Sequence variants of a nanobody designed against the toxin RelE

The starting design is a 115-residue nanobody modelled with all three CDR loops against its target, the addiction module toxin RelE from Desulfobacterales. All effects on binding described here, like the structures themselves, are computed predictions and not laboratory measurements.

Target sequence: MTWTIKFIPKIKKELRRLDKKDAKALLDFLEKEVLPLENPRTLAIPLKKNLKEFWKFRVGDFRIIADIQDYELMILVVRVANRKNVYTKFQKPQKQTKLISFADLNKNH

Starting nanobody: QLQLVESGGGLVQAGGSMRLSCAASRNIENLNMGWHRQAPGKQRELVAKIIYSWVRYADSVKGRFTISRDNTKNTVYLQMNSLKVEDTAVYYCAALDFDTEEGYWGQGTQVTVSS

Residues are numbered sequentially along each chain, not by an antibody scheme. In CDR2, Ile51, Tyr52 and Trp54 cover target Leu76, Ile8, Pro9 and Met74, while Lys49 pairs with target Glu53 and Asp67. In CDR3, Leu96 rests on target Leu47, Leu51 and Phe54, and Asp99 and Glu101 form salt bridges with target Lys10 and Arg79, respectively. Each mutant is compared with the parent sequence, meaning the best design up to that point.

The first mutant carries Phe98→Gln in CDR3, replacing a ring that lies against target Ile8 and Val78. Predicted affinity increases, and the change is kept. Gln98 still touches target Val78 and makes a backbone hydrogen bond to target Arg79, while binder Asn32 gains a hydrogen bond to target Asp67. The benefit may reflect a resettled interface more than the amide itself.

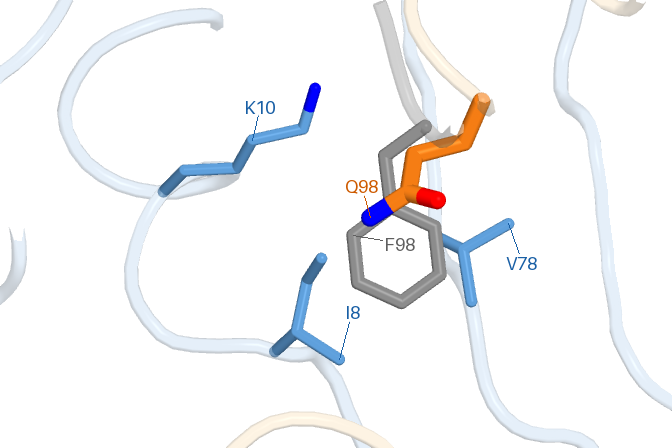
Phe98→Gln beside target Ile8, Lys10 and Val78, with the old side chain gray, the new one orange and target residues blue. Here and below, any dashes link polar atoms that lie close in one sampled model; some don't hold up in repeat predictions, and the text doesn't count them.

The next mutant combines Glu29→Tyr, Trp54→Leu and Arg56→His. Glu29 touches target Pro93, Trp54 covers target Gln69, Met74, Leu76 and Leu99, and Arg56 engages target Gln69, Tyr71 and Glu72. The set is predicted to destabilize the complex greatly. No reliable pose emerges, so the loss of a broad ring and a salt bridge is only a possible explanation.

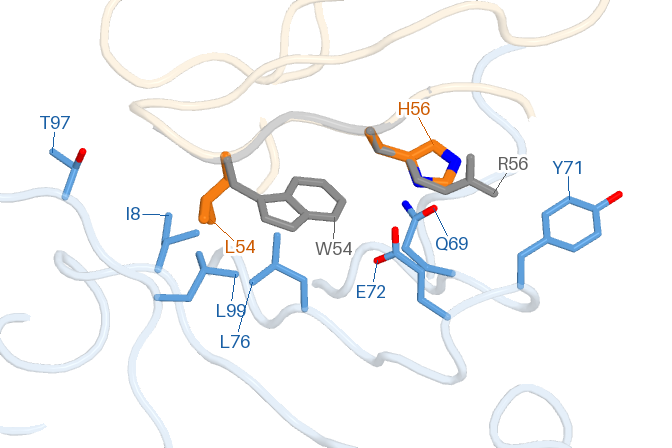
Trp54→Leu and Arg56→His, overlaid on the parent pose near target Gln69, Tyr71, Glu72 and Leu76.

Asn32→Gly and Arg56→Asn alter a CDR1 contact with target Phe54 and Asp67 and the salt bridge to target Glu72. Together they are expected to hurt substantially. The nanobody cannot be placed with confidence; removing two polar anchors at once may be responsible.

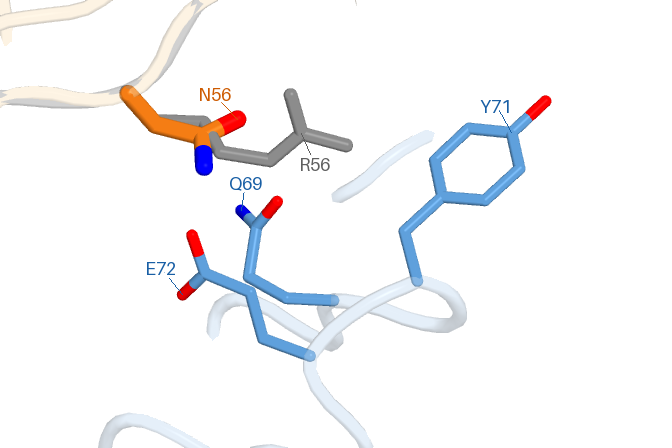
Arg56→Asn, overlaid on the parent pose near target Gln69, Tyr71 and Glu72.

In CDR3, Glu101→Asp is paired with Gly103→Ala. Glu101 forms salt bridges with target Arg63 and Arg79, whereas Gly103 only grazes target Lys48 and Leu51. Predicted affinity decreases sharply, and the binding geometry is uncertain. A shorter acid might fit poorly, or the added methyl might restrict the loop.

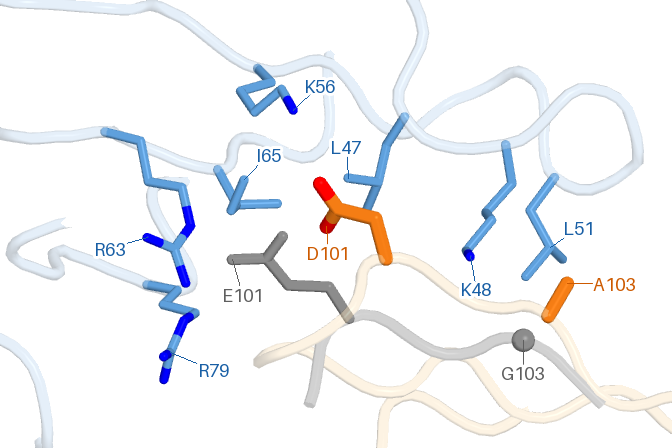
Glu101→Asp and Gly103→Ala, overlaid on the parent pose near target Lys48, Leu51, Arg63 and Arg79.

Another mutant introduces Asn30→Asp, Ser53→Arg and Gln98→Phe. Asn30 has no persistent partner, Ser53 hydrogen-bonds to the backbone of target Thr97, and Gln98 meets target Val78 and Arg79. This mutant is superior by the score and becomes the parent sequence. The pose shifts: Asp30 touches target Lys10, Arg53 has no lasting contact, and the restored Phe98 lies among target Leu51, Phe54 and Val78. Binder Trp54 gains target Lys6 and Ile8, and binder Arg56 pairs with target Asp67 as Asn32 disengages. Better burial of both rings could explain the gain, although no single change can be credited.

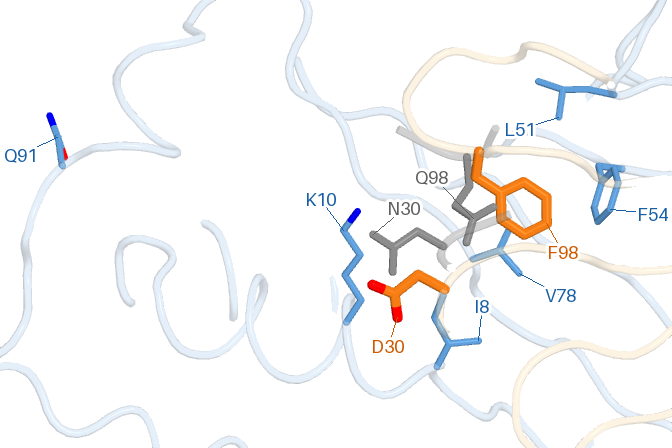
Gln98→Phe and Asn30→Asp with target Lys10, Leu51, Phe54 and Val78.

Asp99→Glu and Gly103→Pro follow. Asp99 pairs with target Lys10, lies near the like-charged Glu14 and makes a backbone hydrogen bond to target Arg79; Gly103 brushes target Asn50. The pair is expected to reduce affinity severely. Without a dependable pose the cause is unclear, but proline may distort CDR3, or the longer acid may misplace its charge.

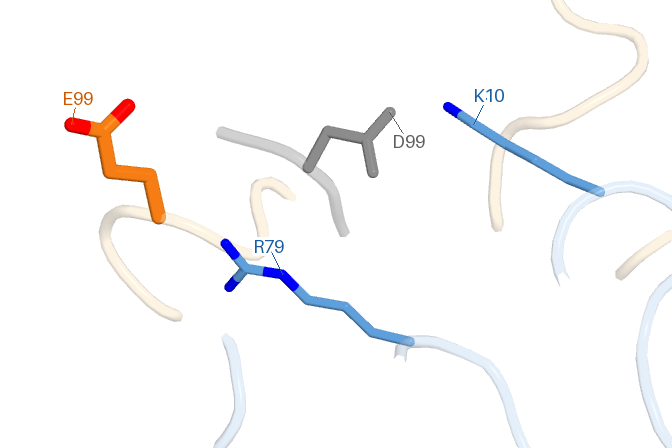
Asp99→Glu, overlaid on the parent pose near target Lys10 and Arg79.

Lys49→Arg and Glu101→Gln change two charged residues. Lys49 bridges target Glu53 and Asp67, while Glu101 contacts target Asn50 and Leu51 and pairs with target Arg79. The combination is predicted to stabilize the complex, and both changes are carried forward. Arg49 keeps the bridge to target Asp67 and trades Glu53 for contact with target Phe54, whose ring may suit the flat guanidinium group. Gln101 gives up only the salt bridge.

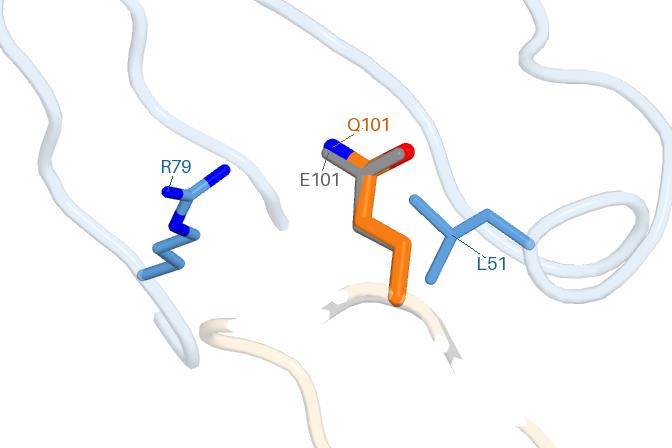
Glu101→Gln with target Leu51 and Arg79.

Arg49→Lys alone reverts the residue touching target Phe54 and Asp67. The mutant is inferior by the score, so arginine stays. Lysine preserves the salt bridge but misses the ring, suggesting that this position benefits from packing as well as charge.

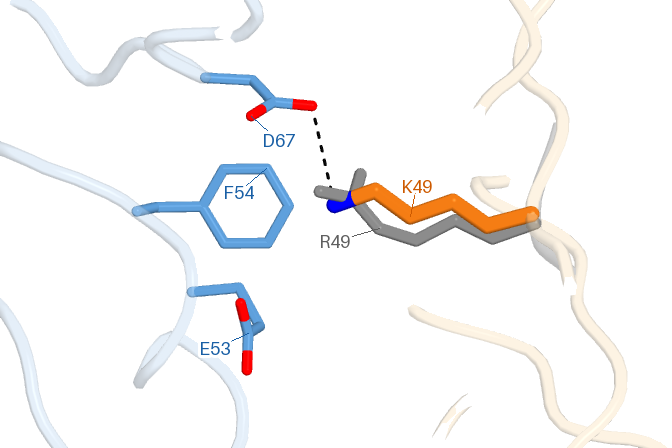
Arg49→Lys with target Glu53, Phe54 and Asp67.

Tyr52→Phe and Trp54→Met vary two CDR2 aromatics. Both rest on target Ile8 and Pro9, and Trp54 also spans target Lys6, Met74 and Leu76. A large decrease in predicted affinity results. In a shifted pose, Phe52 adds target residues Gln96 to Leu99, Met54 touches only target Leu76 and Leu99, and CDR3 loses its bridge to target Lys10 and a backbone bond to target Arg79. The broad indole may help hold an orientation that serves both loops.

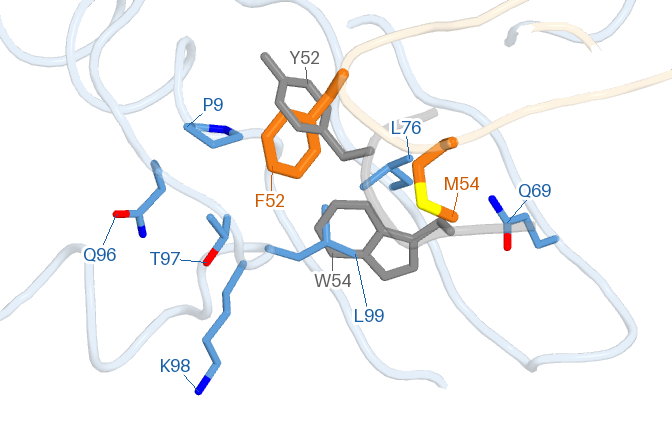
Tyr52→Phe and Trp54→Met with target Pro9, Leu76 and Gln96 to Leu99.

Arg49→Lys, Trp54→Tyr and Gln101→Glu come together next. Arg49 contacts target Phe54 and Asp67, Trp54 covers the patch just described, and Gln101 meets target Asn50 and Leu51. These changes are expected to hurt. Lys49 loses target Phe54, Tyr54 keeps all of its patch except target Pro9, and Glu101 regains the bridge to target Arg79. The lysine, unfavorable alone, may account for the decline, leaving the effect of tyrosine unresolved.

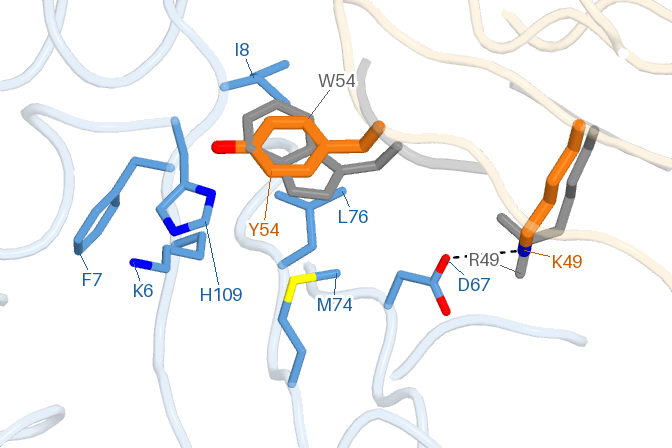
Trp54→Tyr and Arg49→Lys with target Lys6, Ile8, Asp67, Met74 and Leu76.

Thr100→Glu places a charge at a CDR3 position with no consistent target contact. It is predicted to destabilize the complex markedly. Glu100 scarcely reaches target Lys89, yet binder Asp30 loses target Lys10, and binder Leu96 and Gln101 lose contacts with target Asn50. The cost seems indirect, perhaps because an acid beside Asp99 disturbs the loop.

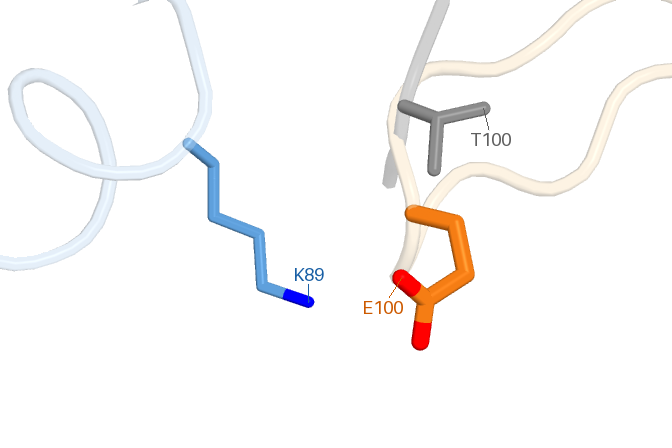
Thr100→Glu with target Lys89.

Asn32→Gly, Arg49→Lys and Arg56→Asn replace a now unengaged asparagine and both arginines paired with target Asp67. By the score, this mutant is far inferior. Gly32 remains unengaged, Lys49 keeps only its salt bridge, and Asn56 merely skims target Gln69. Binder Ile51 gains hydrophobic contacts, but these apparently cannot offset what the arginines supplied.

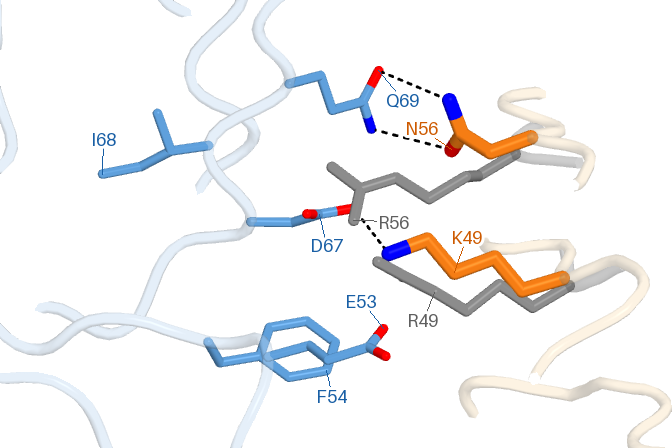
Arg49→Lys and Arg56→Asn with target Phe54, Asp67 and Gln69.

Within CDR2, Arg49→Tyr, Tyr52→Gln and Arg56→Gln alter residues that together contact target Phe54, Asp67, Ile8 and Pro9. Predicted affinity decreases steeply, and no trustworthy arrangement is obtained. Plausibly, target Asp67 is left without its positive partners and the nonpolar patch loses an aromatic cover.

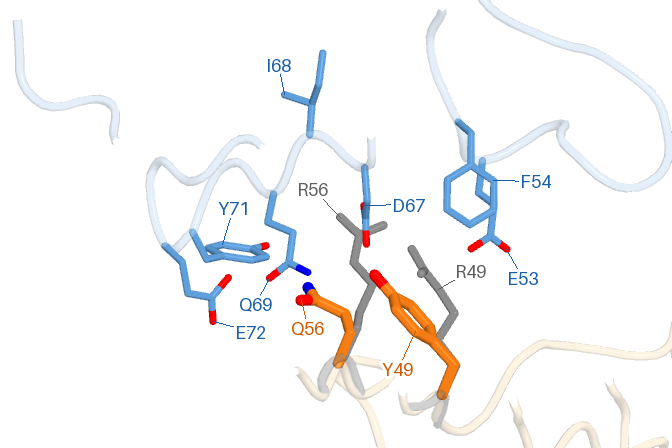
Arg49→Tyr and Arg56→Gln, overlaid on the parent pose near target Phe54, Asp67 and Gln69.

Phe98→Arg replaces the ring nestled among target Leu51, Phe54, Val78 and Arg79. The change is expected to reduce affinity greatly. Its contacts cannot be assigned reliably, but a positive charge probably fits poorly in a largely hydrophobic site bordered by another arginine.

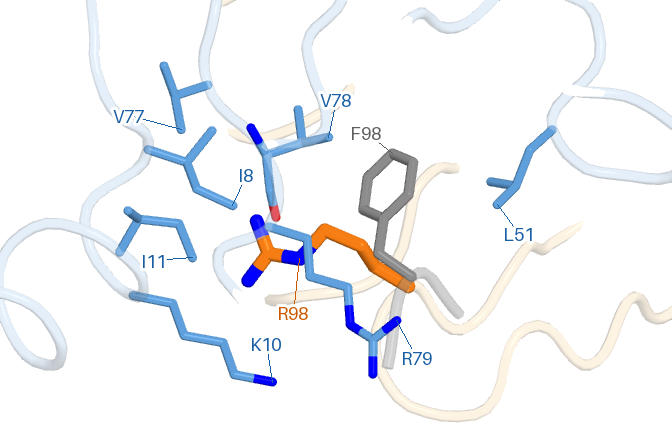
Phe98→Arg, overlaid on the parent pose near target Leu51, Val78 and Arg79.

Gln101→Glu alone changes the residue that touches target Leu51 and makes a backbone hydrogen bond to target Asn50. Predicted affinity is essentially unchanged, and the parent sequence is retained. Glu101 keeps both contacts and adds salt bridges to target Arg63 and Arg79, which may only repay the cost of desolvating the charges. This points to Arg49 as the source of the earlier paired gain.

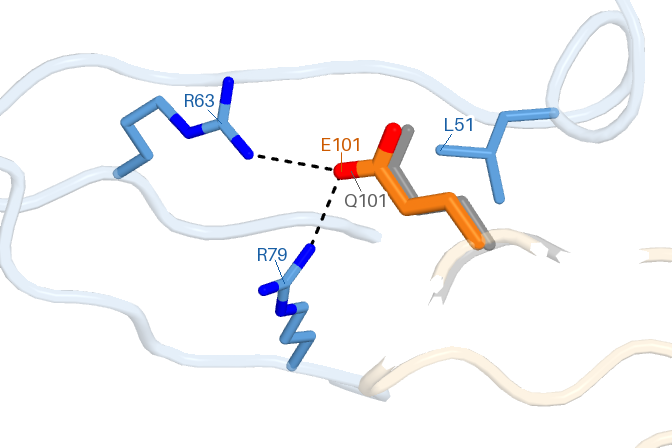
Gln101→Glu with target Leu51, Arg63 and Arg79.

Asp30→Glu, Trp54→Met and Gln101→Tyr span all three loops, at contacts with target Lys10, the patch around target Ile8 and Met74, and target Asn50 and Leu51, respectively. The combination is expected to hurt considerably, and its pose is unresolved. Both mutants containing Met54 fare poorly, which casts suspicion on that change without isolating it.

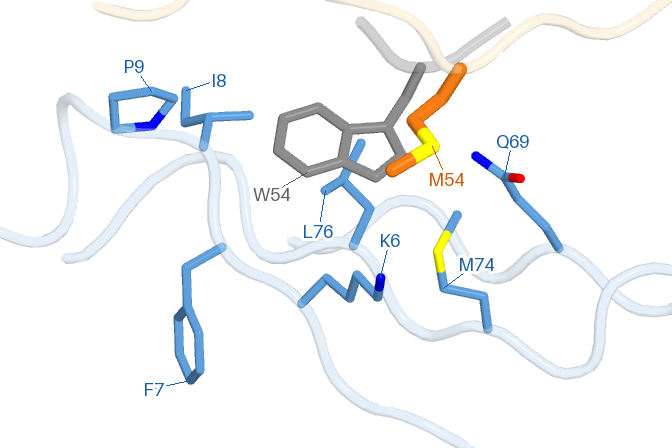
Trp54→Met, overlaid on the parent pose near target Lys6, Ile8, Pro9, Met74 and Leu76.

The best design overall is the parent sequence established by Lys49→Arg and Glu101→Gln. It also differs from the start by Asn30→Asp and Ser53→Arg, with position 98 returned to phenylalanine. It is far superior to the starting design by the score, and its interface is predicted with confidence.

Final nanobody: QLQLVESGGGLVQAGGSMRLSCAASRNIEDLNMGWHRQAPGKQRELVARIIYRWVRYADSVKGRFTISRDNTKNTVYLQMNSLKVEDTAVYYCAALDFDTQEGYWGQGTQVTVSS

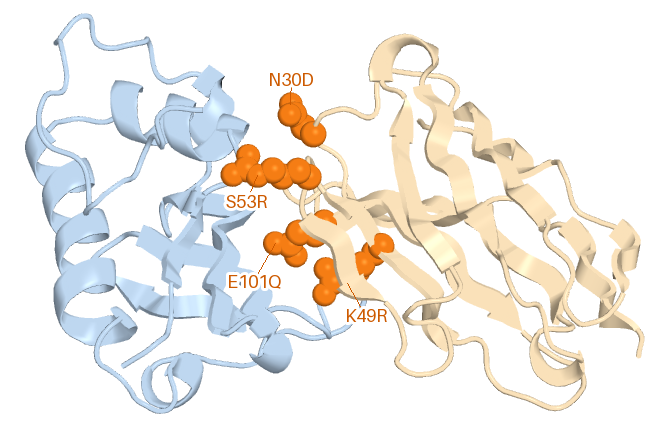
The whole final complex, with the target pale blue, the binder pale orange and side chains that differ from the start as orange spheres.

Against this target, the predictions favor an interface carried by CDR2 and CDR3. Aromatic binder residues Tyr52 and Trp54 cover the surface around target Ile8, Pro9, Met74 and Leu76, while Leu96 and Phe98 supply hydrophobic bulk around target Leu51, Phe54 and Val78, although glutamine serves at 98 in an earlier pose. Arginines at binder positions 49 and 56 pair with target Asp67, and the preference for arginine over lysine at 49 is directly isolated. Binder Asp30 and Asp99 meet target Lys10, and position 101 accepts glutamine or glutamate. The predictions disfavor arginine at binder position 98 and glutamate at 100. Less certainly, because the changes occur only in combination, they also argue against non-aromatic residues at 54 and against replacing Arg56 or Gly103.